Sequence changes in an antibody Fv designed against Helicobacter acylphosphatase

The target is acylphosphatase from Helicobacter: MIKTLKIKVTGKVQGVGYRKFSKAKADALKITGWSKNLSDGSVEIYAQGDGVHLENFLSLLKTGPIKAQVEDVKFETIADQNFSHFEILE

The starting Fv, numbered sequentially along each chain, is: VH: QVQLVQSGAEVKKPGASVKVSCKASGYTFDYFFINWVRQAPRQGLEWMGMILLAEDFTRYAQKFKDRVTMTRDTSTSTVYMELSSLRSEDTAVYYCARRGRSFLSGDYKDYWGQGTLVTVSS VL: DIVMTQTPLSLSVTPGQPASISCRSSESLLVSEENNALYWYLHKPGQPPQLLIYLASNRESGVPDRFSGSGSGTDFTLKISRVEAEDVGVYYCMQNKRLPITFGGGTKVEIK

In silico complex, binder last:
């Protein structure tokens, strides 16, 4: 079943390759959406895909790339949106 | 039906290494973590780390970081956990597990291997 | 690391009587508006751990309805309304909000 998540990742997660990590994993899991650095130091991610793939994606986001220190991954289900691919914003 | 089958019991001496296998079957999607959890006699459950079958991706608990190595063989759908420099306190039952998914997928079932007893004695 | 504290360490229960097990986490386990990454397991001798309750309050398929979970944030409870002989074992809470995954110390449930 296709779902769409709004995700907020906190910790040492900017300047560590987090958005590139998120795109690589999203592409592998056939997830569309985007990832973006926010001014408060967090990474915001919109992710659309199959529920199983999204749960795997959340598990990967909790680890992050080697240089990251992920403190929290919070998410909410939101209404489906139209994404064609997963992109890095900014 | 997902099934995890582990290698048999082992007896080791202090200072040796042990390599426990966990063969996964009954599913076609490789993109989820296999966790390793152990229980020493009269002790609680202890998470050791996890490995992704689909690619070379591991995370280890800090306690085991210098002694544990997790590897995979995608052709046989098997993961391995190797613990080196064994001590008597490493005597435990070692489990591999794929934990259930909760909110998003509707797949709430855990899958656990049967456990592998590793005895470290002189 | 998120520390999980269970009480009591053991319970000796007359068959048919209720049991209650507490789990407290050192941090909130909320991962979304209403979901806590808190799980309850039963570990019986000679068997792998068995999932009872997922996301704090949801009963796994095939688990009898005498088991219920409640709580949110940092304080969680597992209740068994009427303990049966097959319920003997060690109960663990577990969090999966942040790595490393951590378990409570366990609560041994025995029949008097």
């Amino acid at each position: 079943m296709i779902k769409t998540l709004k995700i907020k990742v906190t910790g040492k997660v900017q300047g560590v390759g987090y958005r590139k990590f998120s795109k690589a994993k999203a592409d592998a899991l056939k997830i569309t959406g985007w990832s973006k650095n926010l001014s408060d130091g967090s990474v915001e991610i919109y992710a659309q895909g199959d529920g199983v793939h999204l749960e795997n994606f959340l598990s990967l986001l909790k680890t992050g790339p080697i240089k990251a220190q992920v403190e929290d991954v919070k998410f909410e289900t939101i209404a489906d949106q139209n994404f064609s691919h997963f992109e890095i914003l900014e | 039906q997902v099934q995890l089958v582990q290698s048999g019991a082992e007896v080791k001496k202090p200072g040796a290494s042990v390599k426990v296998s966990c063969k996964a079957s009954g599913y076609t999607f490789d993109y989820f973590f296999i966790n390793w959890v152990r229980q020493a006699p009269r002790q609680g459950l202890e998470w050791m780390g996890m490995i992704l079958l689909a690619e070379d991706f591991t995370r280890y608990a800090q306690k085991f970081k210098d002694r544990v190595t997790m590897t995979r063989d995608t052709s046989t759908s098997t993961v391995y956990m190797e613990l080196s420099s064994l001590r008597s306190e490493d005597t435990a039952v070692y489990y591999c597990a794929r934990r259930g998914r909760s909110f998003l997928s509707g797949d709430y079932k855990d899958y656990w291997g049967q456990g592998t007893l590793v005895t470290v004695s002189s | 690391d998120i520390v999980m504290t269970q009480t009591p360490l053991s319970l000796s229960v007359t068959p048919g009587q209720p049991a209650s097990i507490s789990c407290r986490s050192s941090e909130s386990l909320l991962v979304s508006e209403e979901n806590n990454a808190l799980y309850w397991y039963l570990h019986k001798p000679g068997q792998p751990p068995q999932l009872l309750i997922y996301l704090a309050s949801n009963r796994e398929s095939g688990v009898p309805d005498r088991f219920s979970g409640s709580g949110s944030g940092t304080d969680f409870t597992l209740k068994i309304s009427r303990v049966e002989a097959e319920d003997v074992g060690v109960y663990y809470c577990m969090q999966n909000k942040r790595l490393p995954i951590t378990f409570g110390g366990g609560t041994k449930v025995e029949i008097k």

All structures and binding effects described here are computed predictions rather than measurements.

(1) Heavy F29Q and light V31I together are predicted to impair binding relative to the starting design, which remains the reference. Heavy position 29 has no steady target contact as either residue. Light Ile31, like the valine, lies against target Phe75 and shares a backbone hydrogen bond with it. Heavy Leu104 loses contact with target Glu55, but the changed sites themselves offer no explanation.

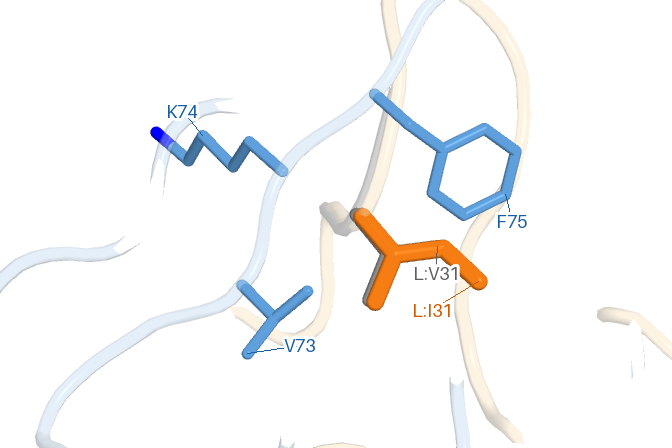
Light V31I beside target Val73, Lys74 and Phe75, with the old side chain gray, the new one orange and target residues blue. Each close-up shows one of several predicted models, with close polar atoms joined by dashes; the text follows the consensus of the predictions, so the two can differ.

(2) With heavy E55D and light L99I, computed binding goes down sharply. The shorter heavy Asp55 keeps the salt bridge to target Lys25, while light position 99 leaves target Thr63 and only grazes Ser59. The Fv shifts, separating heavy Tyr31, Phe33 and Phe57 from target Ala28, Leu60 and Phe21, respectively. Replacement contacts around target Val52, His53 and Asn56 apparently do not compensate.

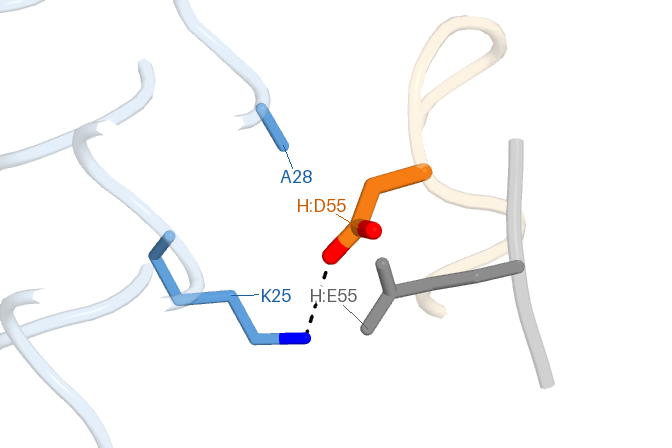
Heavy E55D with target Lys25 and Ala28.

(3) Light K97H is predicted to be strongly deleterious. The lysine only brushes target Lys62 and Asp72, whereas the histidine hydrogen-bonds to Asp72. Elsewhere, light Glu33 loses its backbone hydrogen bond to target Glu76, and heavy CDR3 contacts rearrange. The new bond may be worth less than a full positive charge near this acidic target strand.

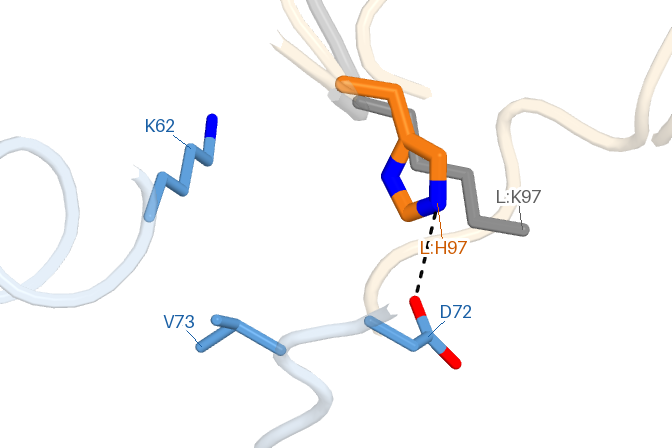
Light K97H with target Lys62, Asp72 and Val73.

(4) Light L99I alone is predicted to improve binding, and this variant becomes the reference. The leucine rests against target Thr63, while the branched isoleucine touches Lys62 and Thr63 only lightly. The benefit may be indirect: light Arg98 gains a salt bridge to target Asp72, and heavy Arg99 no longer sits near the like charge of target Lys62. This points to heavy E55D, alone or in combination, as the liability in variant 2.

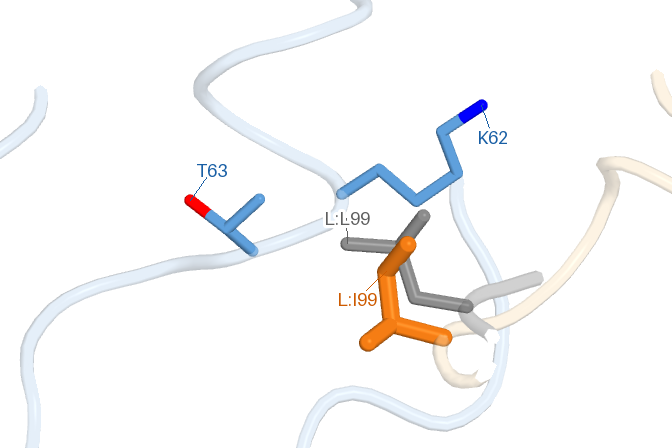
Light L99I with target Lys62 and Thr63.

(5) The heavy F103E variant is expected to be a weaker binder. Heavy Phe103, in CDR3, packs against target Phe75, whereas the glutamate makes only marginal contact with it and with target Glu55. The salt bridge from light Arg98 to target Asp72 also disappears. Trading aromatic packing for a carboxylate near another acid plausibly accounts for the loss.

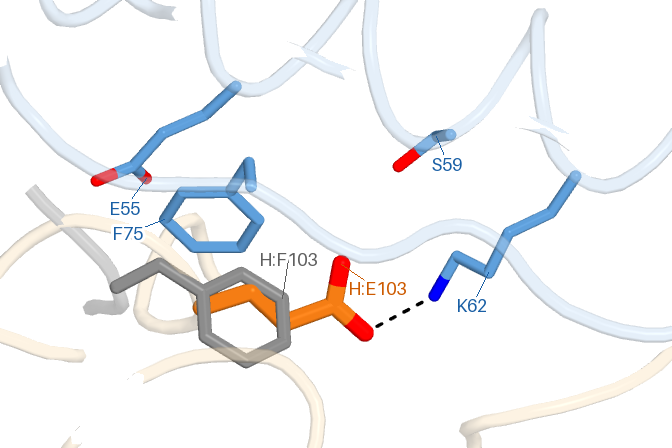
Heavy F103E with target Glu55, Ser59, Lys62 and Phe75.

(6) Combining heavy R59Y with light L30Y is predicted to impair binding severely. Heavy Tyr59 still lies against target Thr63 but lacks the arginine's hydrogen bond to the Gly64 backbone. Light Tyr30 gives up the leucine's faint contact with target Lys74, and neighboring light Val31 loses its backbone pairing with target Phe75. Either lost bond could matter, and the changes are not tested separately.

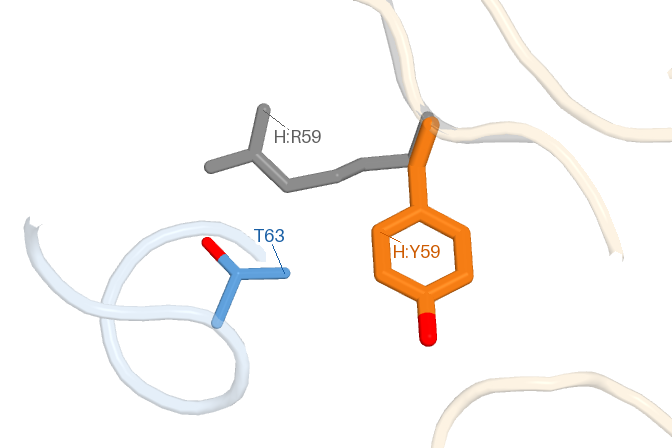
Heavy R59Y with target Thr63, the old binder superimposed on the new pose.

(7) On changing light CDR1 by N35F, computed binding goes down markedly. Neither residue has a steady target contact, and the other contacts persist, so they do not explain the result. A bulky hydrophobic ring might disturb the loop that meets target Phe75.

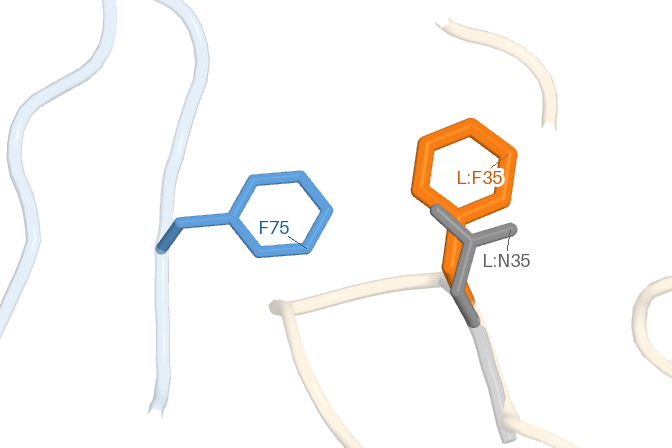
Light N35F with target Phe75.

(8) Heavy E55Q gives what is expected to be a much weaker binder. Glutamine preserves the length of this CDR2 side chain but removes its charge, and the salt bridge to target Lys25 gives way to glancing contacts with Leu29 and Leu60. The Fv shifts and loses the same aromatic packing as in variant 2, suggesting that the ion pair helps position the heavy chain.

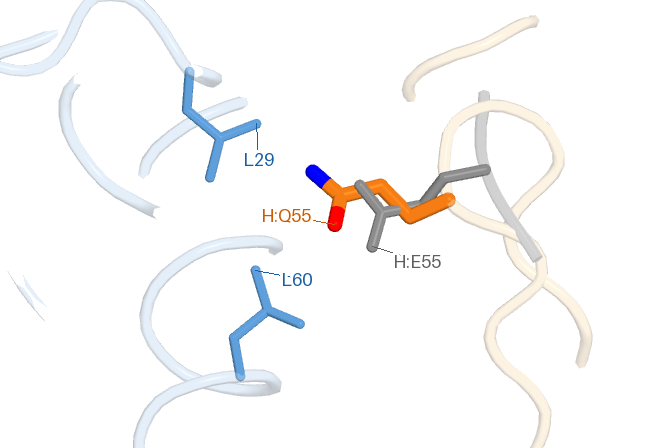
Heavy E55Q with target Leu29 and Leu60, the old binder superimposed on the new pose.

(9) Heavy Y108D is predicted to be deleterious. The CDR3 tyrosine packs against target Val52, which the aspartate scarcely reaches. A short, charged side chain is probably a poor partner for this nonpolar helix residue. Farther away, target Asp72 loses its packing with light Lys97 and its salt bridge with light Arg98.

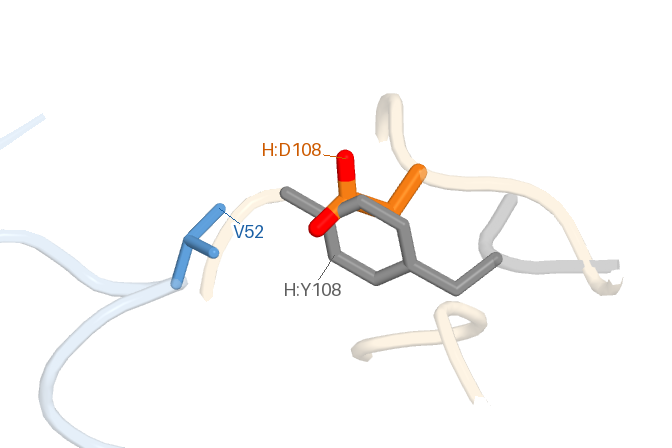
Heavy Y108D with target Val52.

(10) When heavy D30L accompanies heavy E55D, computed binding goes down steeply. Heavy position 30 has no steady contact before or after. Heavy Asp55 retains the salt bridge to target Lys25 and meets Ala28, but the Fv shifts and light Val31 parts from target Phe75. Together with variants 2 and 8, this suggests that heavy position 55 needs glutamate's reach as well as its charge, although aspartate is never tested alone.

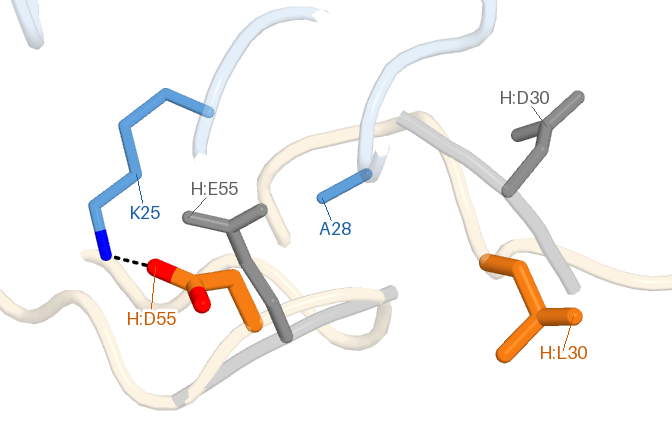
Heavy E55D and D30L with target Lys25 and Ala28, the old binder superimposed on the new pose.

(11) Light L30Q with light I101Y is predicted to be beneficial, and both join light L99I in the reference. Light Gln30 grazes target Asp72 as well as Lys74, and light Tyr101 just reaches target Lys62, where the isoleucine has no steady contact. Polar groups may suit these charged neighbors better. Heavy Phe32, heavy Ser102 and light Ile99 gain packing with target Asn56, Val52 and Thr63, respectively, although light Lys97 and Arg98 lose their salt bridges to target Asp72. Neither change can be credited individually.

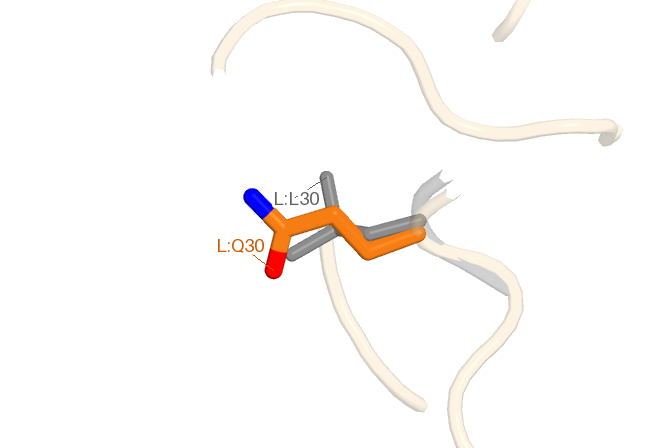
Light L30Q, with no target residue close enough to be drawn.

(12) Heavy F103E and D107E together are predicted to be strongly deleterious. In the reference, heavy Phe103 packs against target Glu55 and Phe75, and its backbone hydrogen-bonds to that glutamate. Heavy Glu103 keeps only faint contacts there, while heavy position 107 has no steady contact as either acid. The loss agrees with variant 5, though its greater size could reflect either D107E or the different reference.

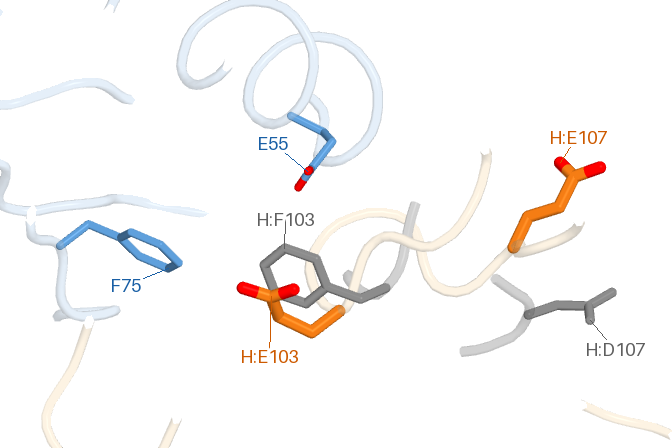
Heavy F103E and D107E with target Glu55 and Phe75.

(13) Heavy S102Q is predicted to impair binding. The serine fits against target Val52 and Glu55 and hydrogen-bonds to the latter. Glutamine bonds to target Glu55 through its backbone, extends to Leu58 and adds hydrogen bonds to Ser59 and Lys62. However, heavy Leu104 comes away from target Lys3 and Gly51, so the longer side chain may gain its contacts at the expense of the loop's fit.

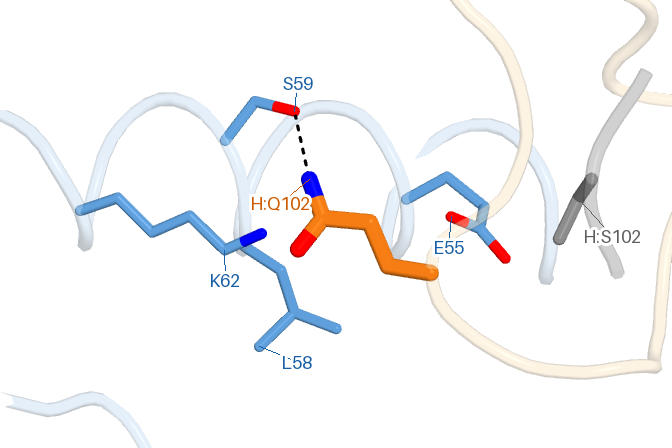
Heavy S102Q with target Glu55, Leu58, Ser59 and Lys62, the old binder superimposed on the new pose.

(14) The variant carrying heavy F103L and light E60F is expected to be a weaker binder. Heavy Leu103 loses the contact with target Phe75 and only skims target Lys3 and Glu55. Light position 60, in CDR2, has no steady target contact in either form. Hydrophobicity alone may not replace the ring at heavy position 103, although the light change could also contribute.

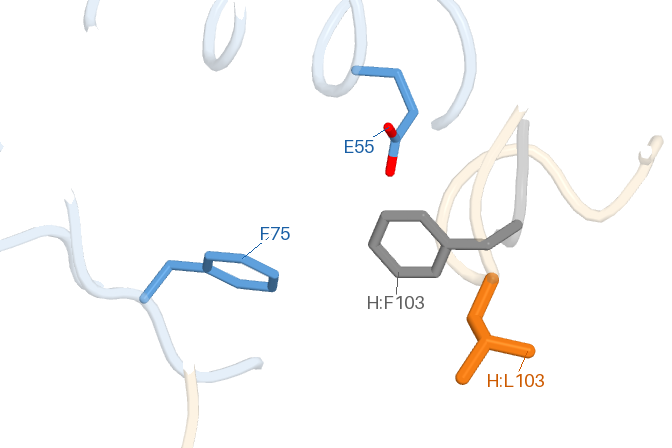
Heavy F103L with target Glu55 and Phe75.

(15) With heavy F103V and light Y101E, computed binding goes down. The valine still meets target Phe75 and keeps the backbone hydrogen bond to target Glu55, but no longer packs against that glutamate. Light Glu101 makes no steady contact with target Lys62 despite the opposite charge. Both changes remove an aromatic ring, and either could leave the interface less well filled.

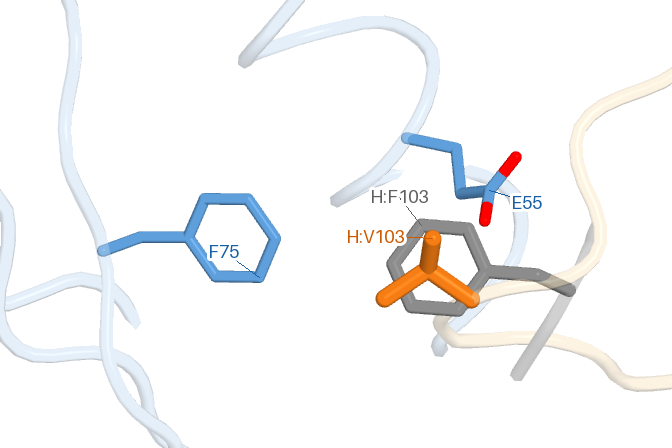
Heavy F103V with target Glu55 and Phe75.

(16) Heavy F57L paired with light S32T is predicted to be deleterious. Heavy Phe57 spans target Phe21, Lys25, Leu60 and Thr63, of which leucine retains only Phe21. Light Thr32 lies against target Phe75 as the serine does. Reduced coverage of the target helices is the likelier cause, though it is not isolated.

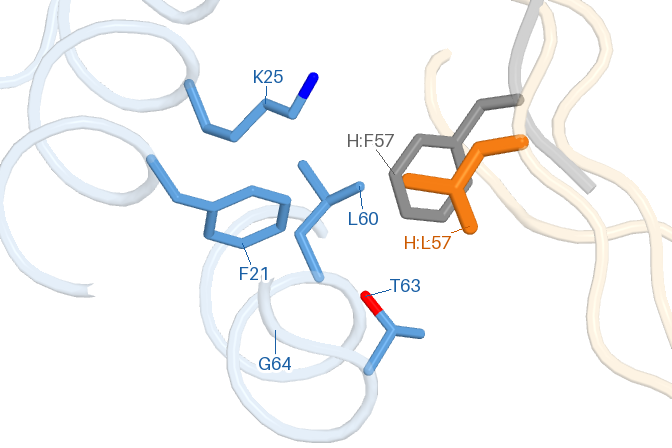
Heavy F57L with target Phe21, Lys25, Leu60, Thr63 and Gly64.

(17) Heavy R99L and light R98K are jointly predicted to impair binding. In the reference, heavy Arg99 forms a salt bridge with target Glu55 and a hydrogen bond with Ser59, neither of which a leucine side chain can supply. Light Lys98 replaces the arginine's hydrogen bond to the target Glu71 backbone with a salt bridge to that residue. Heavy Phe32 also leaves target Val52 and Asn56. The heavy-chain losses plausibly dominate, but both changes may contribute.

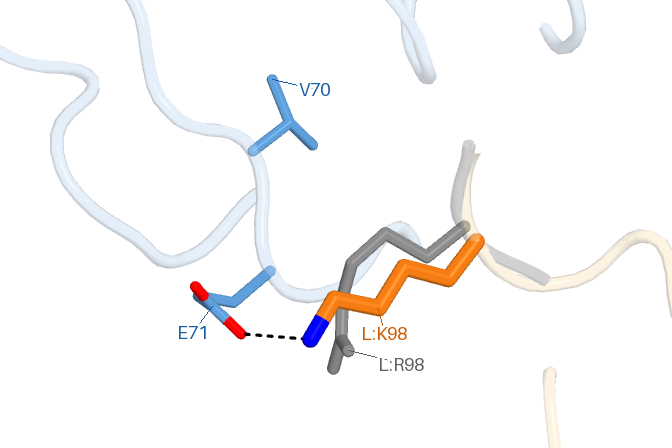
Light R98K with target Val70 and Glu71.

The best design is variant 11, which carries light L30Q, L99I and I101Y and is expected to be a much stronger binder than the starting Fv. Its interface is predicted with confidence, and its sequence is: VH: QVQLVQSGAEVKKPGASVKVSCKASGYTFDYFFINWVRQAPRQGLEWMGMILLAEDFTRYAQKFKDRVTMTRDTSTSTVYMELSSLRSEDTAVYYCARRGRSFLSGDYKDYWGQGTLVTVSS VL: DIVMTQTPLSLSVTPGQPASISCRSSESLQVSEENNALYWYLHKPGQPPQLLIYLASNRESGVPDRFSGSGSGTDFTLKISRVEAEDVGVYYCMQNKRIPYTFGGGTKVEIK

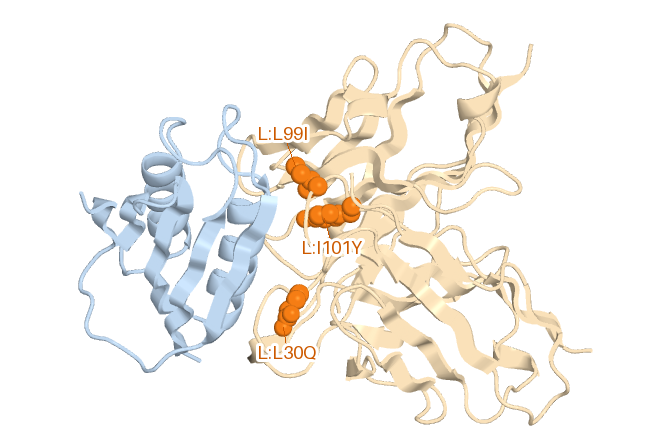
The final complex, with the target pale blue, the binder pale orange and side chains that differ from the start shown as orange spheres.

The predictions favor a binder that covers the target helices with aromatic side chains, at heavy Tyr31, Phe32, Phe33, Phe57 and Tyr108, and sets heavy Phe103 against target Phe75. Around these, they favor glutamate at heavy position 55 for target Lys25 and a small polar residue at heavy position 102. Paired changes also support arginine at heavy position 59 for the target Gly64 backbone, and at heavy position 99 for target Glu55 and Ser59.

On the light chain, the favored arrangement pairs the Val31 backbone with target Phe75 and keeps Lys97 and Arg98 beside target Asp72 and Glu71. The predicted gains come from lightly contacting positions: light Ile99, and light Gln30 with Tyr101. The predictions disfavor shortening or neutralizing heavy Glu55, replacing interface aromatics with acidic or smaller residues, histidine at light position 97 and phenylalanine at light position 35. They also weigh against adding a hydrogen bond at the cost of established contacts nearby.